# Shaping a nanobody against a DUF4256 protein

We begin with a nanobody (VHH) that has no reliably defined position on its target, a DUF4256 domain-containing protein from Bacilli. Every structure here is modelled and every effect on binding is predicted from those models, so nothing is measured.

Target sequence: MDLNERLKPVAERFEAHPDRHPDWTWEDVLACLAGREDLVESLLAMEETGGEPDLIACEPFRRAFFADMSPETPAGRRSLCYDREARLGRKKFPPETSVEEMCQAMGTRLMSIDMYLTLQLLENLDLKTSSWLKTPAAVRELGGAVFGDYRYGQAFIYHNGADAYYKSRGFRSFIYLSD

Starting nanobody: EVQLVESGGGLVQPGGSLRLSCAASGRTLNIPITAWYRQAPGKGRELVAGIEGDGRIYYADSVKGRFTISRDNAKNTLYLQMNSLRPEDTAVYYCVAIIPLPFSSPSEGPLYALYWGQGTLVTVSS

Predicted structure:
Amino acid sequence: MDLNERLKPVAERFEAHPDRHPDWTWEDVLACLAGREDLVESLLAMEETGGEPDLIACEPFRRAFFADMSPETPAGRRSLCYDREARLGRKKFPPETSVEEMCQAMGTRLMSIDMYLTLQLLENLDLKTSSWLKTPAAVRELGGAVFGDYRYGQAFIYHNGADAYYKSRGFRSFIYLSD
Amino acid sequence: EVQLVESGGGLVQPGGSLRLSCAASGRTLNIPITAWYRQAPGKGRELVAGIEGDGRIYYADSVKGRFTISRDNAKNTLYLQMNSLRPEDTAVYYCVAIIPLPFSSPSEGPLYALYWGQGTLVTVSS
Repeated sequence: MDLNERLKPVAERFEAHPDRHPDWTWEDVLACLAGREDLVESLLAMEETGGEPDLIACEPFRRAFFADMSPETPAGRRSLCYDREARLGRKKFPPETSVEEMCQAMGTRLMSIDMYLTLQLLENLDLKTSSWLKTPAAVRELGGAVFGDYRYGQAFIYHNGADAYYKSRGFRSFIYLSD
Repeated sequence: EVQLVESGGGLVQPGGSLRLSCAASGRTLNIPITAWYRQAPGKGRELVAGIEGDGRIYYADSVKGRFTISRDNAKNTLYLQMNSLRPEDTAVYYCVAIIPLPFSSPSEGPLYALYWGQGTLVTVSS
């Protein structure tokens, strides 16, 4: 199965949202993915877990990347503690994986606070759900982790204990298309 | 309460110039991202210009060479100098900032909010 067939839902989404990447064609995307099976597998994992990945290649972003652009936090990535240490420290009902462990398995990076808030300028995300984000080391060392949502016409960043998890909270990830 | 307030809009003829200002009302400790967006009637908001925290400046292609963004950190004010104005520049112009909030936990509120200004109208017509 060729790349175009494997990535059909991603290609269709790309064509439906030209404002996300106004100077790119799908042929440009395929050229960047040629010989990069690792990136293709990551894109498929993002799609399979409900991320609805699409290319972001517009101002103010300096590099092109595929990001989880699902309107709500990806459905296949909810009810997770932030990392392995947090989930194993729970006395009851530890999840079988975590945000960071799943990102590693998918070959993706967790969205930073800056990337998330900048994407919210482009499109409103997480109107009913919330997404764990890359947590600064200083916050994590004190037991916390950060997440974001959109409420009351504004995007917000919050914190919780890293061991908290909720059915309405997942995470958003991305991959760089090229160096 | 923190609000972003734009000023300097108005009616101008094609080829004319305007300078927009954006200031935060209330106390602002840090404004990590500032940008100008605009919205023409019946259309969505679009990027005009911005300054990143590391000083990188960016412009939409439609305004490059005509508009200049700047920031006065001592006054906590963002500016947009608009030259060679065209009828298609007619829009409400908004400034945007990420503003840290004075809370220490989720039970006291969010750590940051993305704030939009109220907007200032620029009309370019003969």

Numbering runs sequentially along each chain, without an antibody scheme. All changes are in the binder, and the starting design is our first running best.

## Y112I

What happens when Y112I replaces an aromatic ring in the CDR3 loop with a branched aliphatic side chain?

Result: The variant is a poorer predicted binder. Neither design settles convincingly on the target, so contacts cannot tell us why. We keep the starting design.

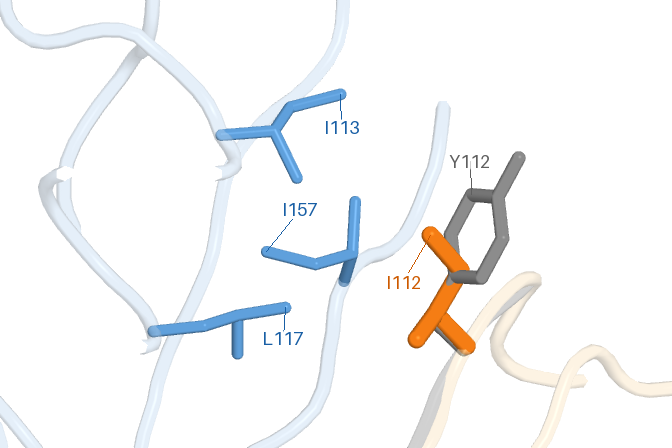
Y112I is shown with the old side chain in gray, the new one in orange, and target I113, L117 and I157 in blue. Throughout, dashed lines are the polar contacts of just the one model drawn; some don't hold up in repeat predictions, and the text doesn't count them.

## R56D + P110V + A113I

Does it help to reverse a charge in CDR2 with R56D while adding branched hydrophobic residues to CDR3 with P110V + A113I?

Result: The modelled interaction gets weaker. There is still no dependable interface to interpret, and the starting design stays.

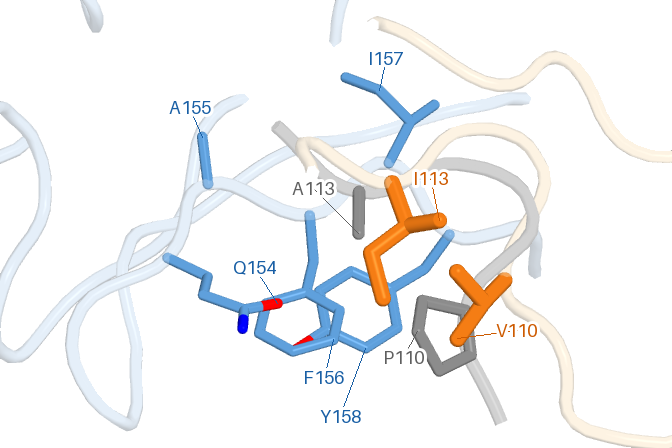
P110V + A113I are shown with target Q154 through Y158.

## I33H

What if I33H puts a polar ring in place of a hydrophobic side chain in CDR1?

Result: This variant is predicted to bind more tightly. The nanobody now takes a defined position, with H33 resting against target P60. A flat ring can lie well against proline, which may help it settle. I33H is carried forward.

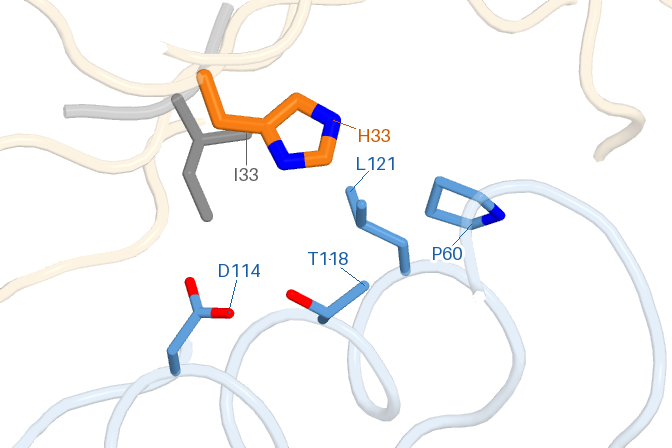
I33H is shown with target P60, D114, T118 and L121.

## Y58I + L111I + A113F

How does the design respond to reshaped hydrophobic side chains, Y58I in CDR2 and L111I + A113F in CDR3?

Result: It is expected to be a much weaker binder. In the running best, Y58 lies against target E59 and P60, and A113 against target F156. L111 touches target Y158 and H159 and makes a backbone hydrogen bond with target I157. The variant has no clear placement, perhaps because the new shapes fit poorly, but we cannot single one out. None is kept.

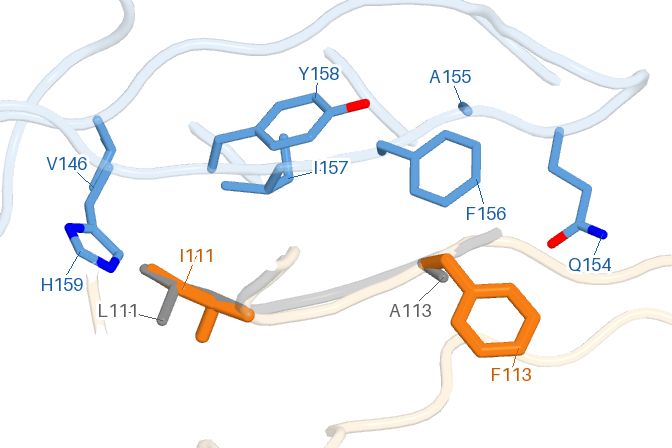
L111I + A113F appear with target V146 and Q154 through H159.

## G109D + P110A + L111P

What comes of G109D + P110A + L111P, which add a negative charge and move a CDR3 proline along by one place?

Result: Predicted binding weakens sharply, and the changes are dropped. Beforehand, G109 grazes target H159, P110 sits against target F156 and Y158, and L111 pairs with the backbone of target I157. Afterward, the nanobody's position is uncertain. Proline lacks a backbone NH and could disrupt strand pairing at 111, although the other changes may also contribute.

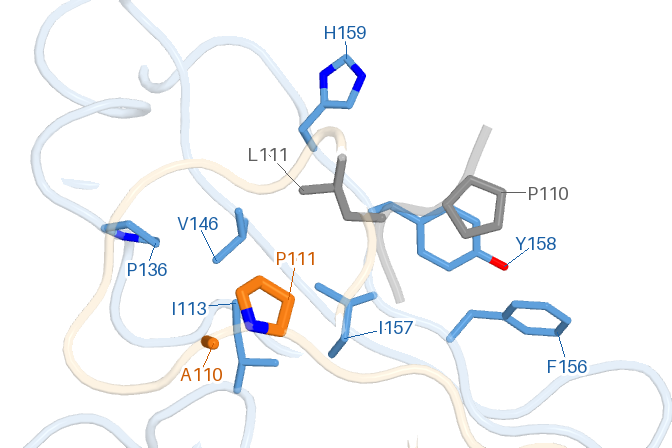
P110A + L111P are overlaid on the earlier design's pose, with target residues including F156 through H159.

## P32Y

What does CDR1 make of P32Y, a tyrosine in place of a proline?

Result: We get a better predicted binder. P32 has no lasting contact, whereas Y32 hydrogen-bonds to target D114, plausibly thanks to its longer reach and hydroxyl group. Elsewhere, binder L47 meets target E59, binder L114 meets target L117, and the backbone of binder P106 hydrogen-bonds to target H159. P32Y joins I33H in the running best.

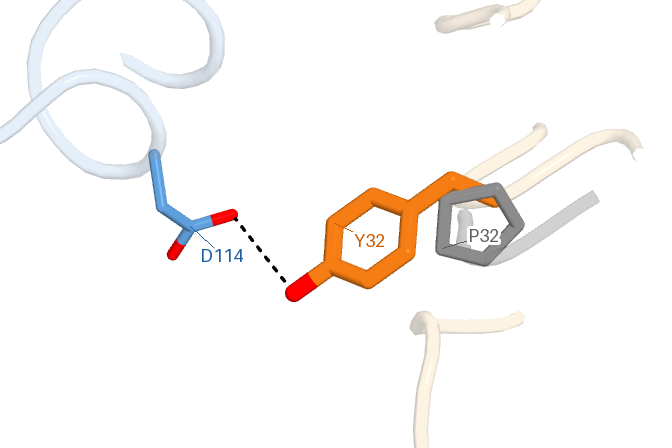
P32Y is shown with target D114.

## E52Y + Y58F + P106G

Suppose E52Y + Y58F make CDR2 less polar while P106G loosens CDR3: which way does the prediction move?

Result: The modelled interaction gets far weaker. E52 forms a salt bridge with target R62, which Y52 trades for contact with target P60. F58 keeps target E59 but loses P60, and G106 gives up the contacts with target H159.

Binder H33 exchanges target P60 for a hydrogen bond to target D114, while binder Y37 and L47 lose target L121 and E59, respectively. The missing salt bridge is a plausible cost, though it is not tested alone. The running best stands.

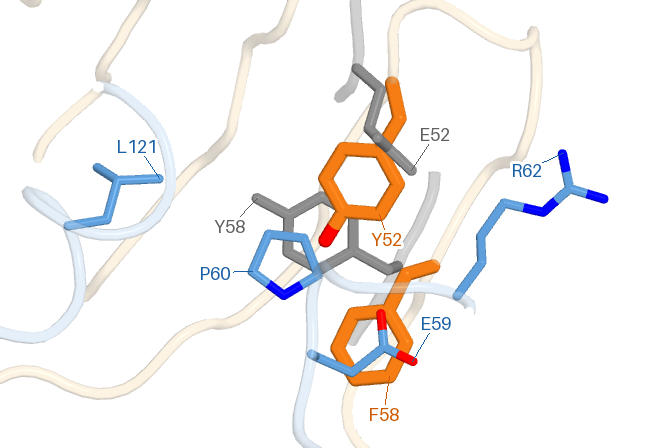
E52Y + Y58F appear with target E59, P60, R62 and L121.

## R56F + S107Y + P110T

How do two new aromatic rings, R56F in CDR2 and S107Y in CDR3, fare alongside P110T?

Result: The variant is predicted to bind much more weakly and is set aside. In the running best, R56 forms a salt bridge with target E59, hydrogen-bonds to the backbone of target P60, and lies against target R62 despite their like charges. S107 only brushes target H159, while P110 contacts target F156 and Y158. The variant cannot be placed reliably, so the cost could arise in either loop.

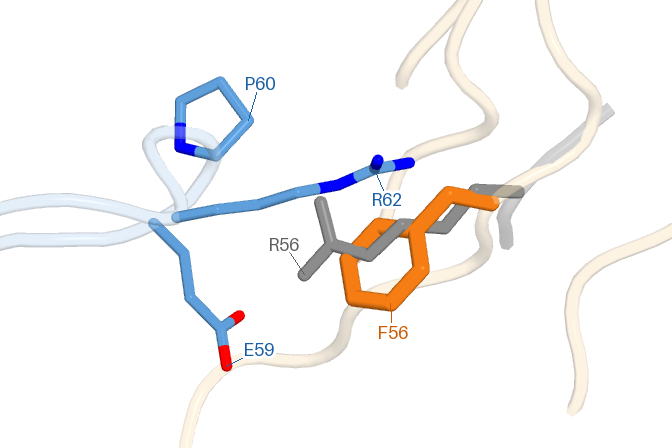
R56F is shown with target E59, P60 and R62.

## G109S

What follows when G109S alone adds a small polar side chain to CDR3?

Result: The design becomes a far poorer predicted binder and loses its defined position. The faint contact of G109 with target H159 does not explain this. Glycine may permit a backbone shape that this version of the loop needs. The change is not adopted here.

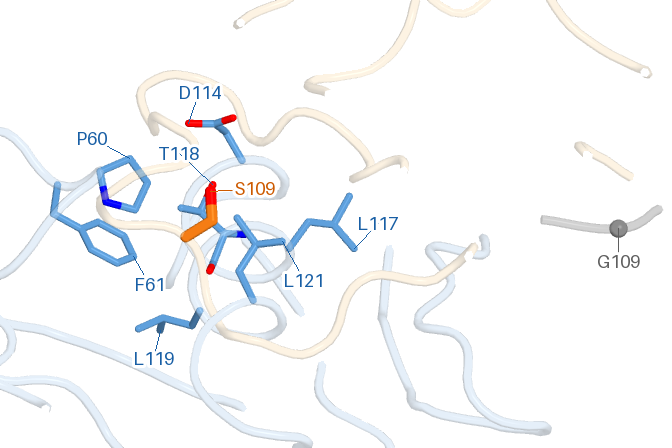
G109S is overlaid on the earlier design's pose, with target residues including P60, D114, L117 and L121.

## L114S

What about L114S, which swaps a CDR3 leucine for a shorter, polar residue?

Result: A much weaker binder is expected. Binder L114 nestles against target L117, Q120 and L121 on a helix, while its backbone pairs with target A155. Serine could still make that backbone bond, yet the variant finds no clear seat, suggesting that the hydrophobic side chain matters. Leucine stays.

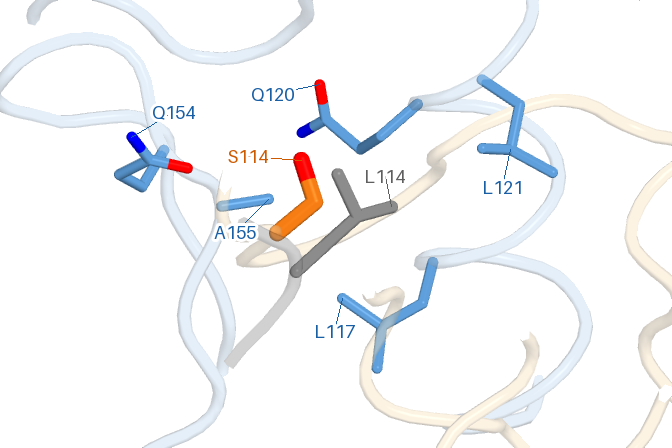
L114S is overlaid on the earlier design's pose, with target L117, Q120, L121, Q154 and A155.

## R56Y + Y58F + P106G

Where do we land if Y58F + P106G are combined with R56Y, an aromatic replacement for the CDR2 arginine?

Result: Predicted binding falls steeply, leaving the running best unchanged. The original residues cover two patches: R56 and Y58 contact the target loop around E59 and P60, and P106 contacts target H159. The variant offers no trustworthy interface to compare. Y58F + P106G now feature in two large losses, but neither change is isolated.

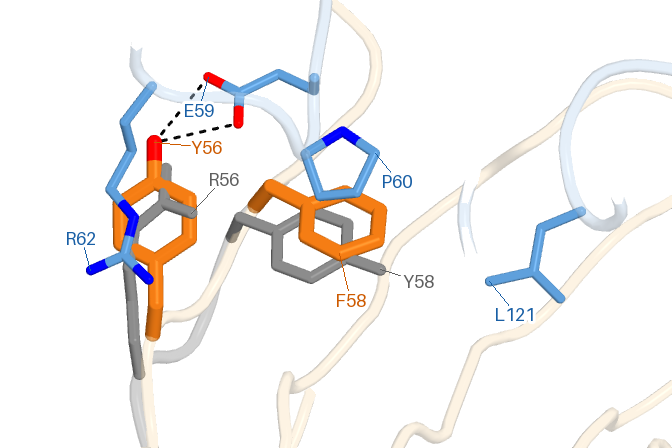
R56Y + Y58F appear with target E59, P60, R62 and L121.

## P100Y + Y112A + A113G

What happens when P100Y + Y112A + A113G redistribute bulk within CDR3?

Result: The modelled interaction gets stronger. Unlike P100, which has no steady partner, Y100 reaches target I113. Position 112 gives up that same partner, but A112 retains both packing and a backbone hydrogen bond with target I157. G113 only skims target L117, A155 and F156, where A113 rests against F156.

Binder I98, F103 and Y115 gain contacts with target T118, L142 and F156, respectively. Binder P106 loses its bond to target H159, and binder L114 loses target L117. The broader packing may outweigh these losses, and all three changes enter the running best.

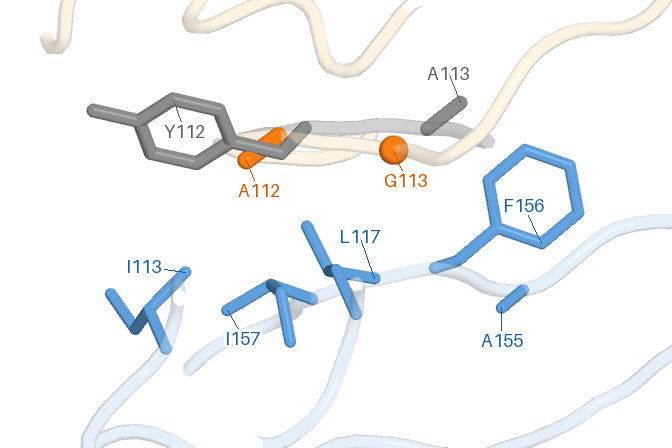
Y112A + A113G are shown with target I113, L117 and A155 through I157.

## A112Y

With Y100 in place, what does restoring the other CDR3 tyrosine through A112Y do?

Result: This is a much poorer predicted binder. Y112 keeps its contacts with target I157 and adds target I113 and L117. However, binder Y32, I98 and Y100 lose their packing against target D114, T118 and I113, respectively. The two CDR3 tyrosines seem to compete for one patch, so A112 stays.

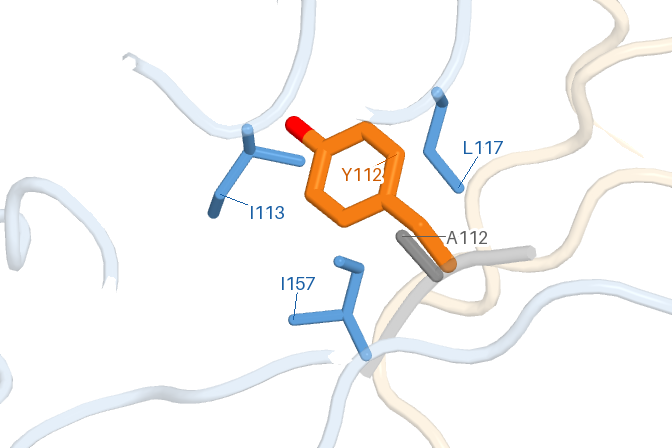
A112Y is shown with target I113, L117 and I157.

## R56Y + Y100Q + A112Y

And if A112Y comes with Y100Q, removing the other ring, plus R56Y in CDR2?

Result: Binding is again predicted to be far weaker. Y112 contacts target I113 and I157, but Q100 has no lasting partner. Y56 stays against target R62 without arginine's bonds to target E59 and P60. Binder L114 gains packing against target A155, while binder I98 and F103 lose target T118 and L142. Y112 appears to be no substitute for Y100, although R56Y complicates the comparison. Nothing is carried forward.

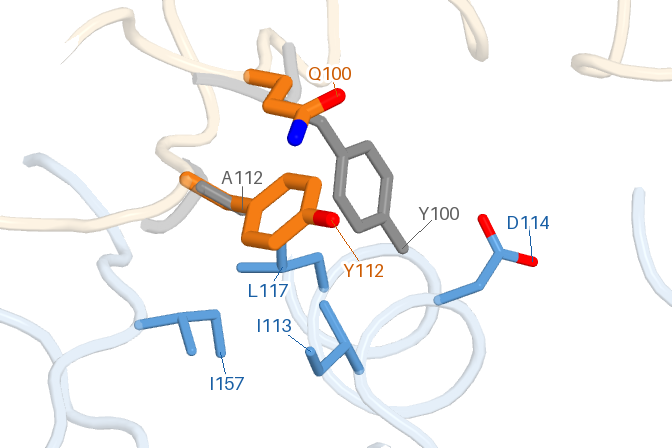
Y100Q + A112Y appear with target I113, D114, L117 and I157.

## R56Y + P106D + G109S

How does R56Y fare beside two polar changes in CDR3, P106D + G109S?

Result: The variant is expected to be a stronger binder and becomes the running best. Y56 gives up the bonds to target E59 and P60 but lies against target R62 without charge repulsion. D106 lightly touches target H159, where P106 has no steady contact. S109 brushes target H159 as well as Y158, which G109 already grazes, and the backbone of binder S104 gains a hydrogen bond to target H159.

No single change earns the credit. R56Y features in earlier losses and G109S is costly alone in an earlier design, so their effects probably depend on the surrounding sequence.

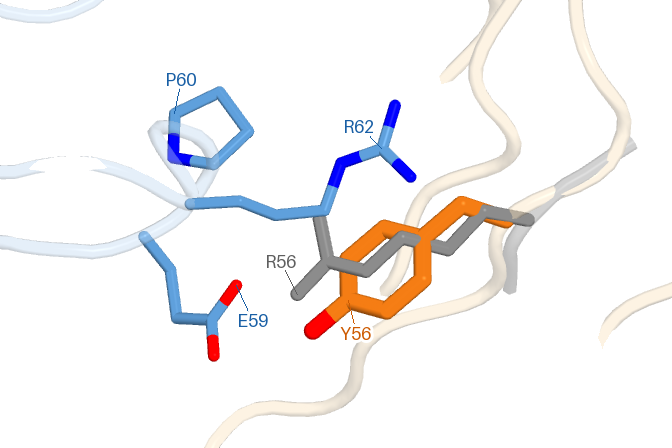
R56Y is shown with target E59, P60 and R62.

## The resulting design

The overall best carries P32Y + I33H + R56Y + P100Y + P106D + G109S + Y112A + A113G. It is a far better predicted binder than the start, with a confidently modelled interface.

Final sequence: EVQLVESGGGLVQPGGSLRLSCAASGRTLNIYHTAWYRQAPGKGRELVAGIEGDGYIYYADSVKGRFTISRDNAKNTLYLQMNSLRPEDTAVYYCVAIIYLPFSSDSESPLAGLYWGQGTLVTVSS

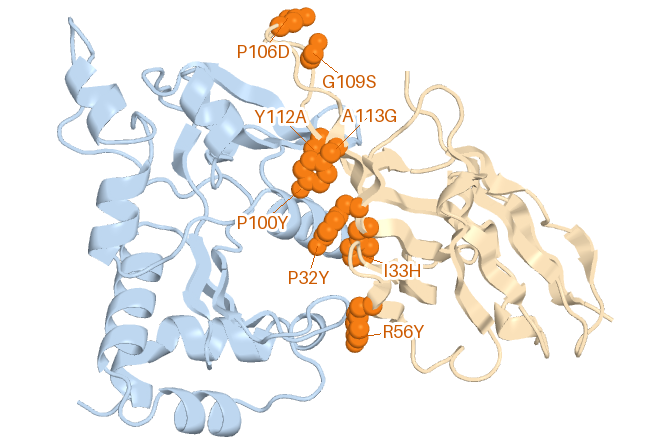
The whole complex shows the target in pale blue and the binder in pale orange, with side chains that differ from the start as orange spheres.

## What does this target want from a binder?

The predictions favor a CDR3 that pairs with the target's strand, using the backbones of binder L111 and A112 at target I157 and binder L114 at target A155. Hydrophobic side chains surround this pairing. Binder P110 and Y115 cover target F156, and binder Y37, V96, L114 and W116 gather around target L121. Along the same helix, binder I98 meets target L117 and T118, and tyrosines at binder 32 and 100 engage the patch formed by target I113 and D114.

At the target's loop, the favored design sets the rings of H33 and Y58 against target P60, and meets target R62 with acidic E52 and D54 and aromatic Y56.

The predictions argue most directly against serine at binder 114 and against tyrosine at binder 112 once Y100 is present. Combinations that replace binder E52, Y58, P110 or L111 also fare poorly, although the individual costs remain unresolved.